Binder design against the ricin B lectin domain-containing protein of Paramarasmius palmivorus

The target was a ricin B lectin domain-containing protein from the fungus Paramarasmius palmivorus, and the sequence used may be one domain of it. Ricin B-type lectin domains are best known for binding sugars. The binder was a minibinder of 65 residues, built from three helices and a short C-terminal tail. All structures here were computed, and every gain or loss in binding was a prediction, not a laboratory measurement.

Target sequence: MGVLKTGYYKLENNGYFVALPTHTSGSRLSLQNDDGTSGLKWHIDKHDNGAFYTIFSEYDDVSGRKLGASVSAMETSADICGETGGSKHWIIKAVGEGIYTITISGLAWTNTKDEVVQLETLDETPKDSQKWQFKMWD

Starting binder sequence: DEEEEMLRRAYEEYLALIERQAEENGLTDEFNRFRAELERLEGKISYEKLIQRAQRFAFQYFRNL

Structure prediction before any mutation:
Amino acid sequence: MGVLKTGYYKLENNGYFVALPTHTSGSRLSLQNDDGTSGLKWHIDKHDNGAFYTIFSEYDDVSGRKLGASVSAMETSADICGETGGSKHWIIKAVGEGIYTITISGLAWTNTKDEVVQLETLDETPKDSQKWQFKMWD
Amino acid sequence: DEEEEMLRRAYEEYLALIERQAEENGLTDEFNRFRAELERLEGKISYEKLIQRAQRFAFQYFRNL
């Protein structure tokens, strides 16, 4: 199981891919089929000295400022959203080959109804809905 | 081990970022009290748990941490 390297990725769970659906700060991330658009392209940057990552959509807004993956609340069922001004510092940890959990304060990115990504409690054994396949963007 | 050392470095780096933001926003006293609480817990709980506490503190006060 490998440490995730800085790079460009699609993020997949249950056949659906994480997308920034609009270039509006506060917009919820959605899950959709792979349509090859840049809304599915995520720049994931590993920080020095640790397990922290920032996650930015490669879908530029008109201001030229990229939206970072964030949350409006640090609680279960909170939506992951795109924010102008930056990404939260996410912990990304390998749980299989090419498969990772993404967490903040013990709460994990979770596929909710194949529609949105929400924070839910990460148990000692991650649920399948919390295991994200990171596929390199060609 | 290697993972624990990586988490220790991440914890220290993250606290340094929080401290800088606290100083820039006039929250030094709040941070110092929080840091003292974390220092009492070091060695008693894991670095993963210490990081989780730091993330909740940062969320209360700062947008991009």
């Amino acid at each position: 199981m490998g440490v995730l390297k800085t790079g460009y990725y699609k993020l997949e769970n249950n056949g659906y891919f994480v997308a920034l659906p609009t270039h509006t700060s506060g917009s919820r991330l959605s899950l959709q089929n792979d349509d090859g658009t840049s809304g599915l392209k995520w720049h994931i940057d590993k920080h020095d000295n640790g397990a922290f990552y920032t996650i930015f959509s490669e879908y530029d807004d008109v201001s030229g400022r990229k939206l970072g993956a964030s949350v409006s609340a640090m609680e279960t069922s909170a939506d992951i959203c795109g924010e102008t001004g930056g990404s939260k510092h996410w912990i990304i940890k390998a749980v299989g080959e090419g498969i990772y959990t993404i967490t903040i304060s013990g709460l994990a990115w979770t596929n909710t109804k194949d529609e949105v990504v929400q924070l839910e409690t990460l148990d000692e054994t991650p649920k399948d809905s919390q295991k994200w396949q990171f596929k390199m963007w060609d | 081990d290697e993972e624990e050392e990586m988490l220790r470095r991440a914890y220290e780096e993250y606290l340094a970022l929080i401290e800088r933001q606290a100083e820039e926003n006039g929250l030094t006293d709040e941070f110092n009290r929080f840091r003292a609480e974390l220092e009492r817990l070091e060695g008693k709980i894991s670095y993963e748990k210490l990081i989780q506490r730091a993330q909740r503190f940062a969320f209360q006060y700062f947008r991009n941490l």

The site on the target was a patch of strands and loops. One loop supplied N49, G50, A51 and F52, a second S72, A73 and M74, and a third K88 and H89. S105 and G106 formed another loop edge, while V71, E83, I91, K93, I104 and L107 lay on strands. The patch therefore mixed greasy surface, positive charge and exposed backbone.

The starting binder met it with helices 1 and 3. On helix 1, binder E3 formed a salt bridge with target K93, M6 rested on G50, R9 and A10 sat against N49, and Y14 lay on F52 and H89. On helix 3, I51 covered F52, Q52 and Q55 met S105, R56 bonded to the backbone of M74 and to S105, and F59 filled a spot beside A73, M74 and K88. In the tail, the backbone of R63 bonded to K88. This was the first incumbent, and each design below changed whichever incumbent stood at the time.

The first design carried one mutation, M6->A on helix 1, and scored about level with the incumbent, which stayed in place. M6 had rested on target G50. The position of A6 was not predicted with confidence, so its new contacts could not be read. Alanine is much smaller than methionine, and the level score suggests that the contact with G50 contributed little to predicted binding.

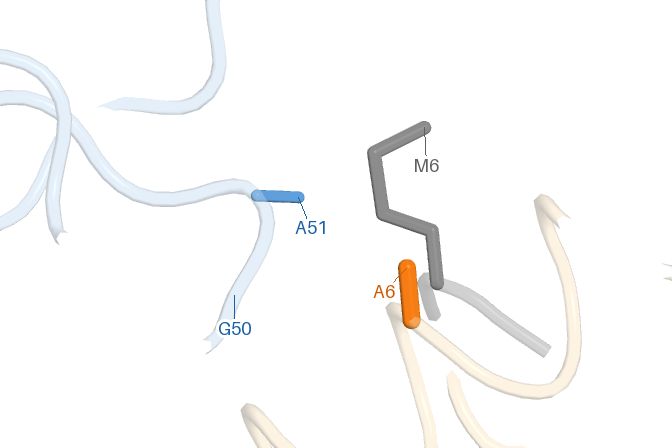
Close-up of M6->A beside target residues G50 and A51, with the old side chain in gray, the new one in orange and the target's residues in blue. Throughout, dashed lines are the polar contacts of just the one model drawn; a bond that most other predictions lack is treated as absent in the text.

The next design combined E13->K and L17->G on helix 1 with Q55->N on helix 3, and it came out behind the incumbent in the prediction, so it was not kept. E13 had been near target D48 and N49, and L17 had only grazed H89. Q55 did more, lying against I104 and S105 while its side chain bonded to the backbone of S105. None of the three new residues could be placed reliably. Asparagine has a shorter side chain than glutamine and may not have reached as well, but the three mutations were not separated.

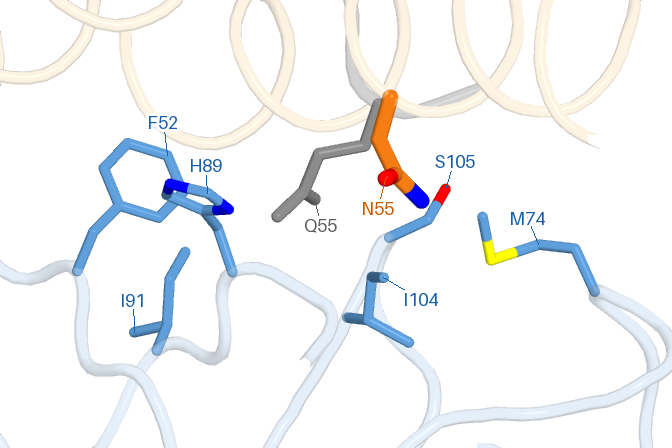
Close-up of Q55->N, with the variant laid onto the earlier design's pose, near target residues F52, M74, H89, I91, I104 and S105.

A single mutation on helix 1, L7->F, was predicted to stabilize the complex greatly, and it became the incumbent. L7 had made only slight contact with target A51. F7 lay firmly against both A51 and K93. Nearby, E13 gained a hydrogen bond to N49 and E48 on helix 3 gained a salt bridge with K93, while A10 lost its contact with G50 and R56 lost its bond to S105. The likely reason is size: the larger aromatic ring covered surface that leucine had left mostly open.

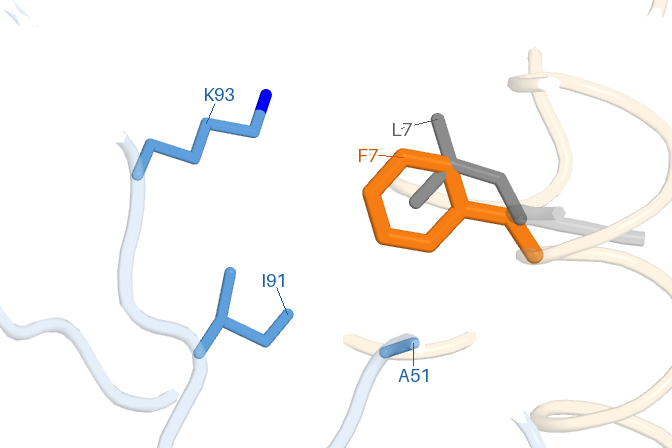
Close-up of L7->F with target residues A51, I91 and K93.

Next came A10->G on helix 1 with R56->A on helix 3, and this pair scored far below the incumbent, which was retained. A10 had sat snugly against target N49 and F52, whereas G10 kept only weak contacts along N49 to F52. R56 had used its side chain to bond to the backbone of M74, and A56 merely brushed S105. F7 gained contact with I91, but E13 lost its bond to N49. Both mutations removed side-chain atoms from the interface, which probably hurt, though their shares could not be told apart.

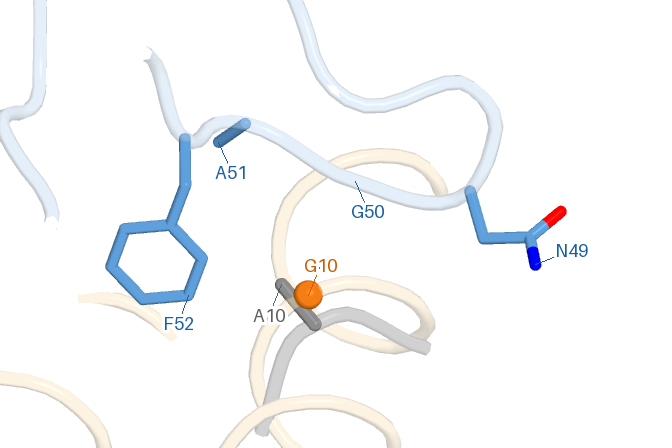
Close-up of A10->G with target residues N49, G50, A51 and F52.

E13->D on helix 1 was then tried together with R56->A on helix 3. The modelled interface deteriorated badly, and the incumbent stood. E13 had bonded to target N49 and R56 to the backbone of M74, and neither replacement was placed with confidence. Alanine cannot make the side-chain hydrogen bond that arginine made. Aspartate keeps the negative charge on a shorter side chain, so it may have reached N49 less well, but the pair gave no way to divide the loss.

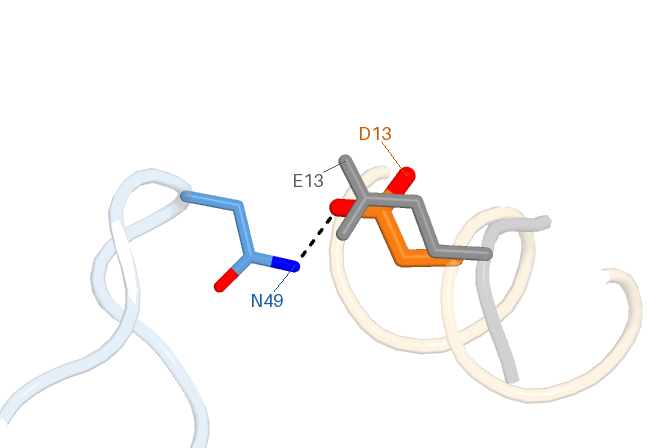
Close-up of E13->D beside target residue N49.

Another pair, A10->G on helix 1 and Q52->E on helix 3, was predicted to destabilize the complex strongly and was dropped. G10 again had only faint contact with target N49, A51 and F52. E52 still lay on S105 and kept the hydrogen bond to it, which came from the binder's own backbone, but it no longer touched G106. Elsewhere F7 reached I91, L17 settled on H89 and R56 bonded to S105. Those gains did not rescue the score. The missing methyl group at position 10 was a plausible cause, with the effect of Q52->E still unknown at this point.

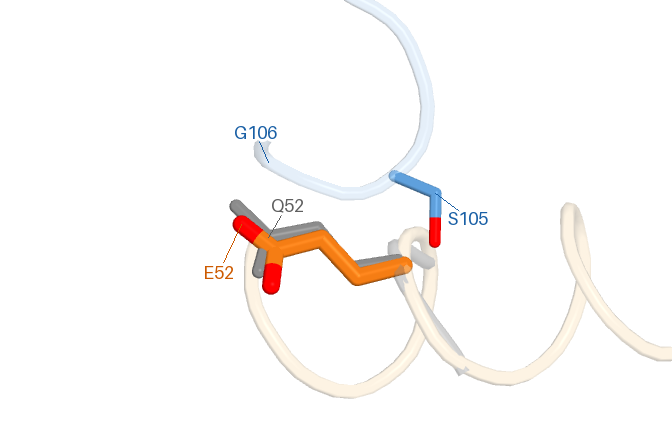
Close-up of Q52->E with target residues S105 and G106.

One design joined L17->V on helix 1 with N64->R and L65->R in the tail, and it finished far behind the incumbent in the prediction, so nothing was carried forward. The new arginines made only light contact around target S87, K88 and H89, and V17 had no lasting contact with the target. A10 lost F52, Y14 lost H89, and the backbone bond from R63 to K88 disappeared. Placing two positive side chains near a lysine probably caused some repulsion, although L17->V may also have contributed.

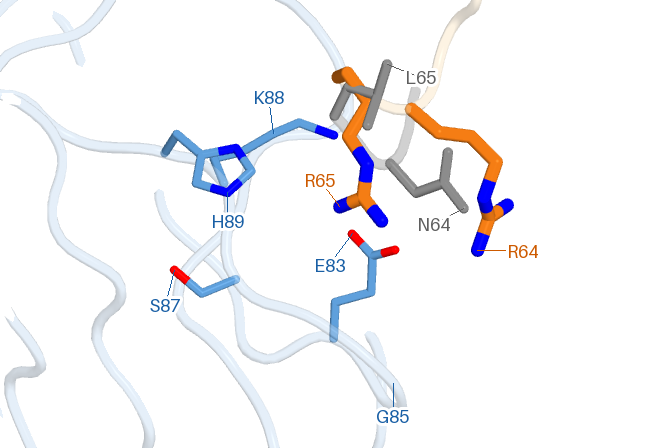
Close-up of N64->R and L65->R near target residues E83, G85, S87, K88 and H89.

Q52->E was next made alone on helix 3, and it scored about the same as the incumbent, which remained. The contacts were unchanged: E52 lay on target S105 and G106, and its backbone still bonded to S105. Since that bond did not depend on the side chain, exchanging glutamine for a charged residue of similar size apparently mattered little.

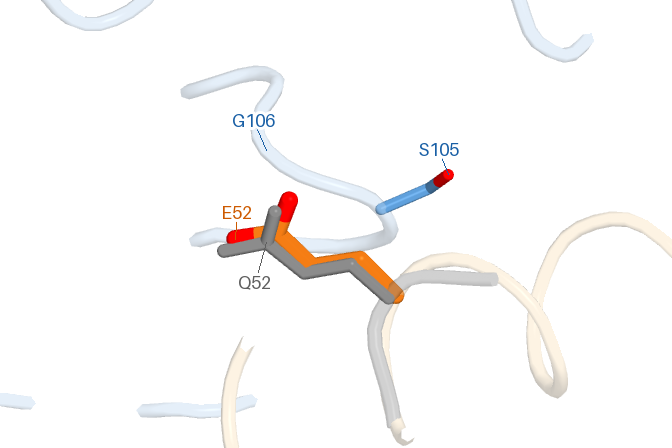
Close-up of Q52->E, made alone, with target residues S105 and G106.

R20->A on helix 1 and R63->P in the tail were made together, and the prediction showed no clear change, leaving the incumbent where it was. R20 had no lasting contact with the target before or after. At position 63 the hydrogen bond to target K88 came from the binder's backbone, and it survived the switch to proline. The loss of two positive side chains was therefore tolerated, at least as a pair.

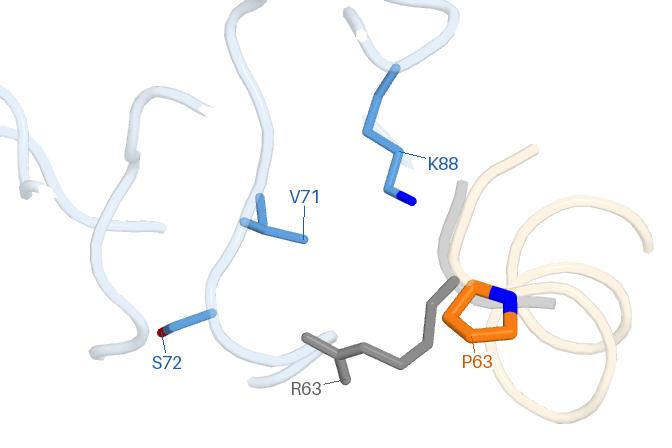
Close-up of R63->P with target residues V71, S72 and K88.

The following design brought together Y14->W and L17->V on helix 1 and Q55->L on helix 3. It scored far below the incumbent and was set aside. Y14 had lain on target F52 and H89. Q55 had touched I104 and S105, with its side chain bonded to the backbone of H89 and S105. The new side chains could not be placed confidently. Leucine cannot form the hydrogen bonds that glutamine made, which may explain part of the loss, but the bulkier tryptophan and the change at position 17 were not tested apart from it.

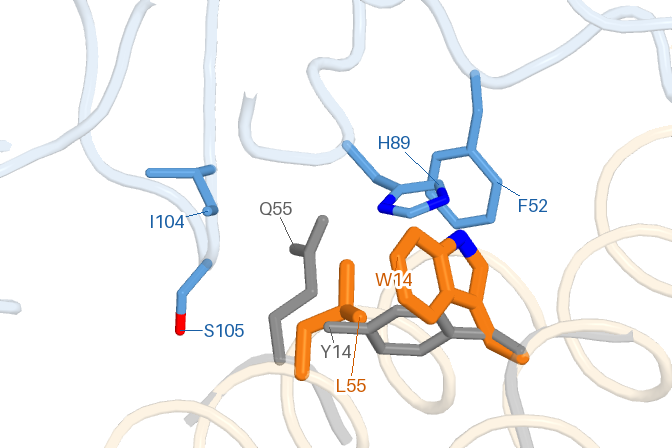
Close-up of Y14->W and Q55->L, with the variant laid onto the earlier design's pose, near target residues F52, H89, I104 and S105.

Three mutations, E3->Y and E13->H on helix 1 and Q52->H on helix 3, were predicted together to weaken the complex greatly, so the incumbent was kept. Y3 exchanged the salt bridge with target K93 for contact with K93 and A94 and a side-chain bond to the backbone of A94. H13 touched N49 but lost the hydrogen bond that E13 had made, while H52 kept the contacts of Q52. E2 and M6 moved onto target V3, and A10, Y14 and F59 each lost a contact. Losing negative charge opposite K93 was a likely cost, though not one isolated here.

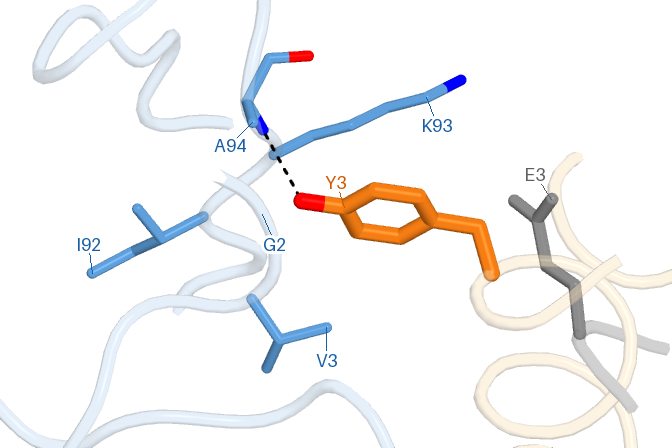
Close-up of E3->Y with target residues G2, V3, I92, K93 and A94.

Y14->F on helix 1 and R53->K on helix 3 came next, and the pair came out ahead in the prediction, replacing the incumbent. F14 lay on target F52 and H89 just as Y14 had, and position 53 had no lasting contact with the target in either form. The contacts therefore did not explain the gain. Removing a polar hydroxyl from a ring that rests on greasy surface may have helped, but R53->K came with it and the credit could not be assigned.

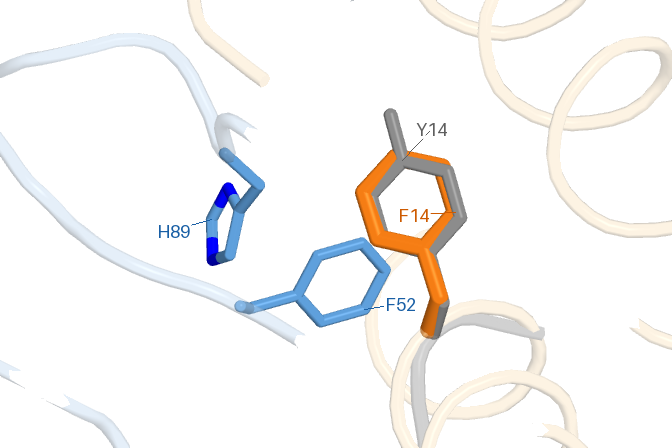
Close-up of Y14->F with target residues F52 and H89.

A10->G on helix 1 was then combined with R56->L on helix 3 and R63->P in the tail, and the modelled interface deteriorated sharply, so the incumbent held. G10 made only loose contact with target N49 through F52. L56 lay against M74 and S105 but gave up the side-chain bond to the backbone of M74. P63 kept its backbone bond to K88, while L65 lost one to H89. New bonds from R9 to N49 and from E13 to H47 did not make up the difference. Leucine could supply greasy contact but not arginine's hydrogen bonding, and the smaller residue at position 10 probably added to the loss.

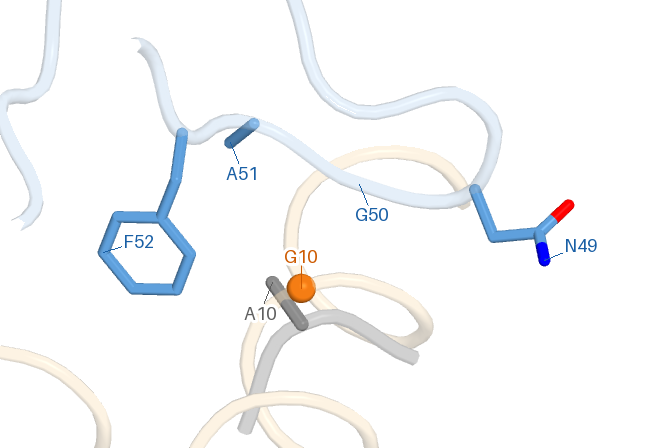
Close-up of A10->G, from the design that also changed R56 and R63, with target residues N49, G50, A51 and F52.

In another design, A10->G and E24->K on helix 1 accompanied R63->P in the tail. It was predicted to be far less stable than the incumbent and was not adopted. Position 24 had no lasting contact with the target, and P63 kept its bond to K88. G10 once more lost the close fit against target N49 and F52, and L65 lost a backbone bond to H89. With R63->P already tolerated in an earlier pair, the shrinkage at position 10 was the likeliest cause, though E24->K was never tested alone.

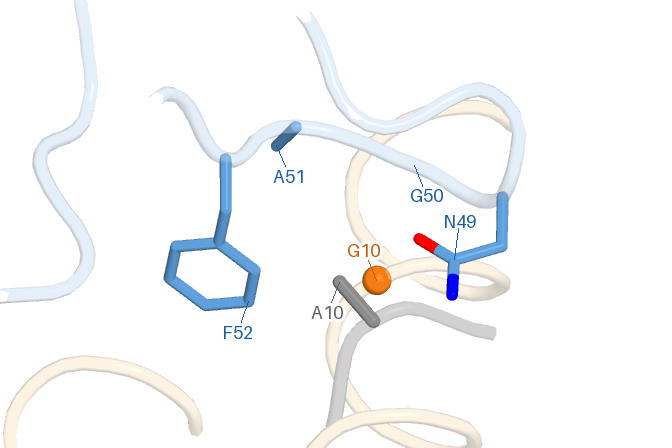
Close-up of A10->G, from the design that also changed E24 and R63, with target residues N49, G50, A51 and F52.

A10->G on helix 1, with Q52->E and R56->A on helix 3, again scored far below the incumbent, which did not change. E52 kept everything Q52 had done at target S105 and G106. G10 had only slight contact with N49, A51 and F52, and A56 grazed S105 without the former bond to the backbone of M74. As Q52->E had been neutral alone, the loss more likely came from positions 10 and 56, where side-chain contact had been removed.

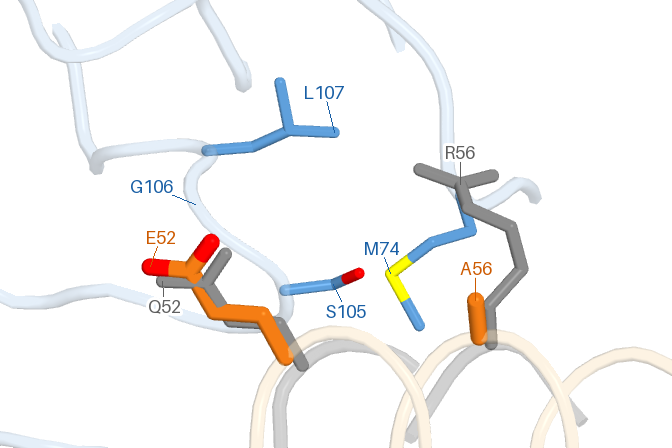
Close-up of Q52->E and R56->A with target residues M74, S105, G106 and L107.

E30->R and E39->R on helix 2 were joined by N64->S in the tail, and this design scored above the incumbent and took its place. Neither position on helix 2 had lasting contact with the target, before or after. S64 kept a light touch on target K88 but lost the one on S87, while L65 gained a hydrogen bond between its backbone and that of H89. That bond may have helped, but the contacts did not clearly explain the gain, and the three mutations were not separated.

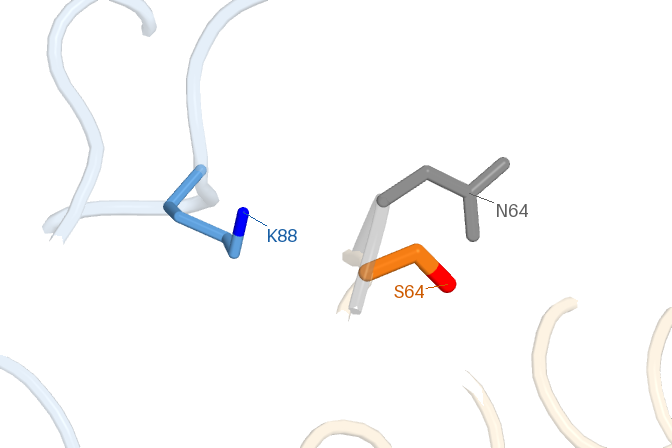
Close-up of N64->S beside target residue K88.

L17->E on helix 1 was combined with Q52->E and R56->A on helix 3, and the prediction put the design far behind, so the incumbent stayed. E17 lost the faint contact with target H89, and A56 lost the bond to the backbone of M74. E52 was again unchanged at S105 and G106. In the tail, R63 lost its side-chain bond to the backbone of S72, and L65 lost its bonds to H89. The loss of arginine's hydrogen bonding probably mattered, but a charged residue in place of leucine at position 17 could have contributed too.

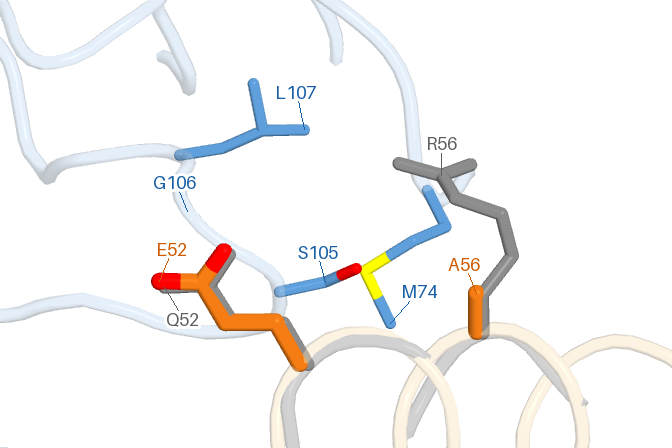
Close-up of Q52->E and R56->A, from the design that also changed L17, with target residues M74, S105, G106 and L107.

I51->M on helix 3 was made alone, and it was predicted to destabilize the complex greatly, leaving the incumbent as it was. I51 had covered target F52, whereas M51 turned to I91 instead. F7 lost its contacts with A51 and K93, and M6 came away from G50. L17 moved onto F52 and E13 bonded to the backbone of G50, without recovering the score. Methionine is greasy too, but longer and more flexible, so shape rather than greasiness was probably what mattered.

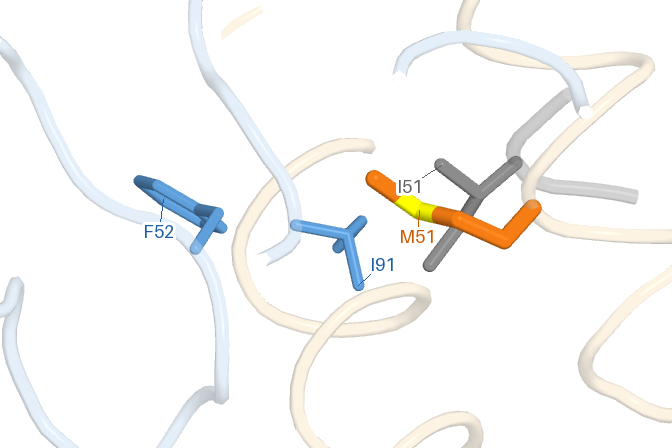
Close-up of I51->M with target residues F52 and I91.

A10->E on helix 1 and F59->Y on helix 3 formed another pair, which scored far below the incumbent and was not carried forward. E10 gained hydrogen bonds to target H47 and to the backbone of A51 and F52, but lost its contact with N49. Y59 bonded to the backbone of M74 and stayed on A73 and M74, yet lost V71 and K88. E13 lost its bond to N49, F14 its contact with H89, and R63 its bond to S72. A large charged residue probably disturbed the close fit at position 10, but the cost of F59->Y remained unknown.

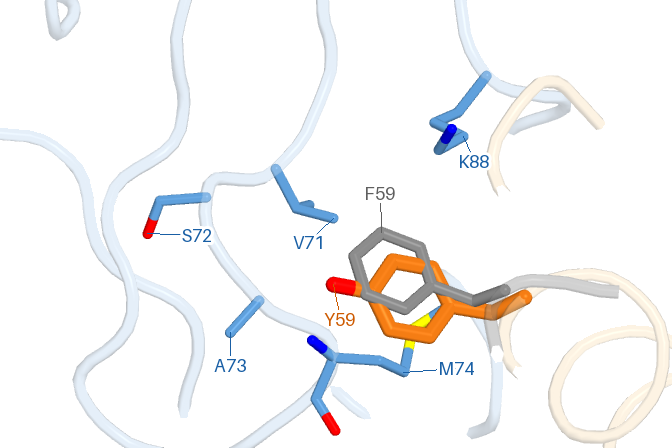
Close-up of F59->Y with target residues V71, S72, A73, M74 and K88.

The overall best was therefore the design that combined L7->F, Y14->F, R53->K, E30->R, E39->R and N64->S. It was predicted to bind far better than the starting binder, and its modelled interface was confident.

Final binder sequence: DEEEEMFRRAYEEFLALIERQAEENGLTDRFNRFRAELRRLEGKISYEKLIQKAQRFAFQYFRSL

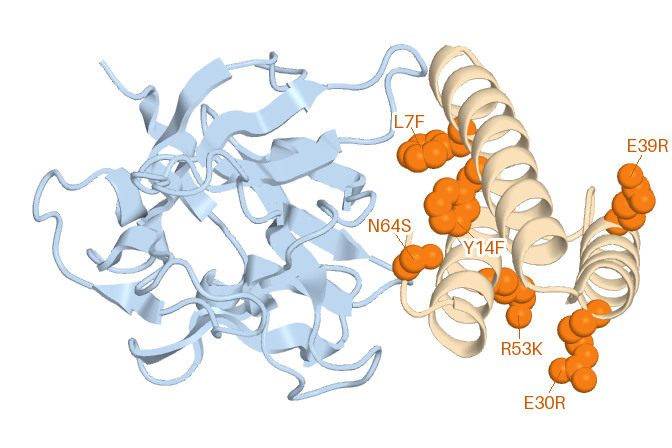
The whole final complex, with the target in pale blue, the binder in pale orange and the side chains that differ from the start shown as orange spheres.

For this target, the predictions favored a binder whose first helix set small and aromatic side chains against the N49 to F52 loop. The clearest lesson was at position 7, where phenylalanine against target A51 and K93 far outscored leucine. Position 10 favored alanine: every design with glycine or glutamate there fell far behind, although always with a companion mutation. Position 14 favored a flat aromatic ring on F52 and H89, with phenylalanine preferred to tyrosine only as part of a pair. Position 51 called for isoleucine over F52, since methionine alone cost a great deal.

Polar contacts appeared to matter where they met exposed backbone. Arginine at position 56 reached the backbone of M74, and every design that replaced it scored far lower, though never as a single mutation. Glutamine at position 55 looked worth keeping for its bonds to H89 and S105, again on evidence from combined mutations. Negative charge suited the surroundings of K93, where E48 and, in several models, E3 formed salt bridges. Glutamate at position 13 could bond to N49, and its replacements appeared only in designs that lost ground.

Other positions looked more forgiving. Position 52 accepted glutamine or glutamate because its backbone made the key bond, and methionine at position 6 could become alanine without a clear change. Proline at position 63 was tolerated beside R20->A. The predictions advised against enlarging or emptying position 10, giving up the hydrogen bonding at position 56, and adding arginines to the tail near K88, with the caution that the tail arginines were tested only alongside L17->V.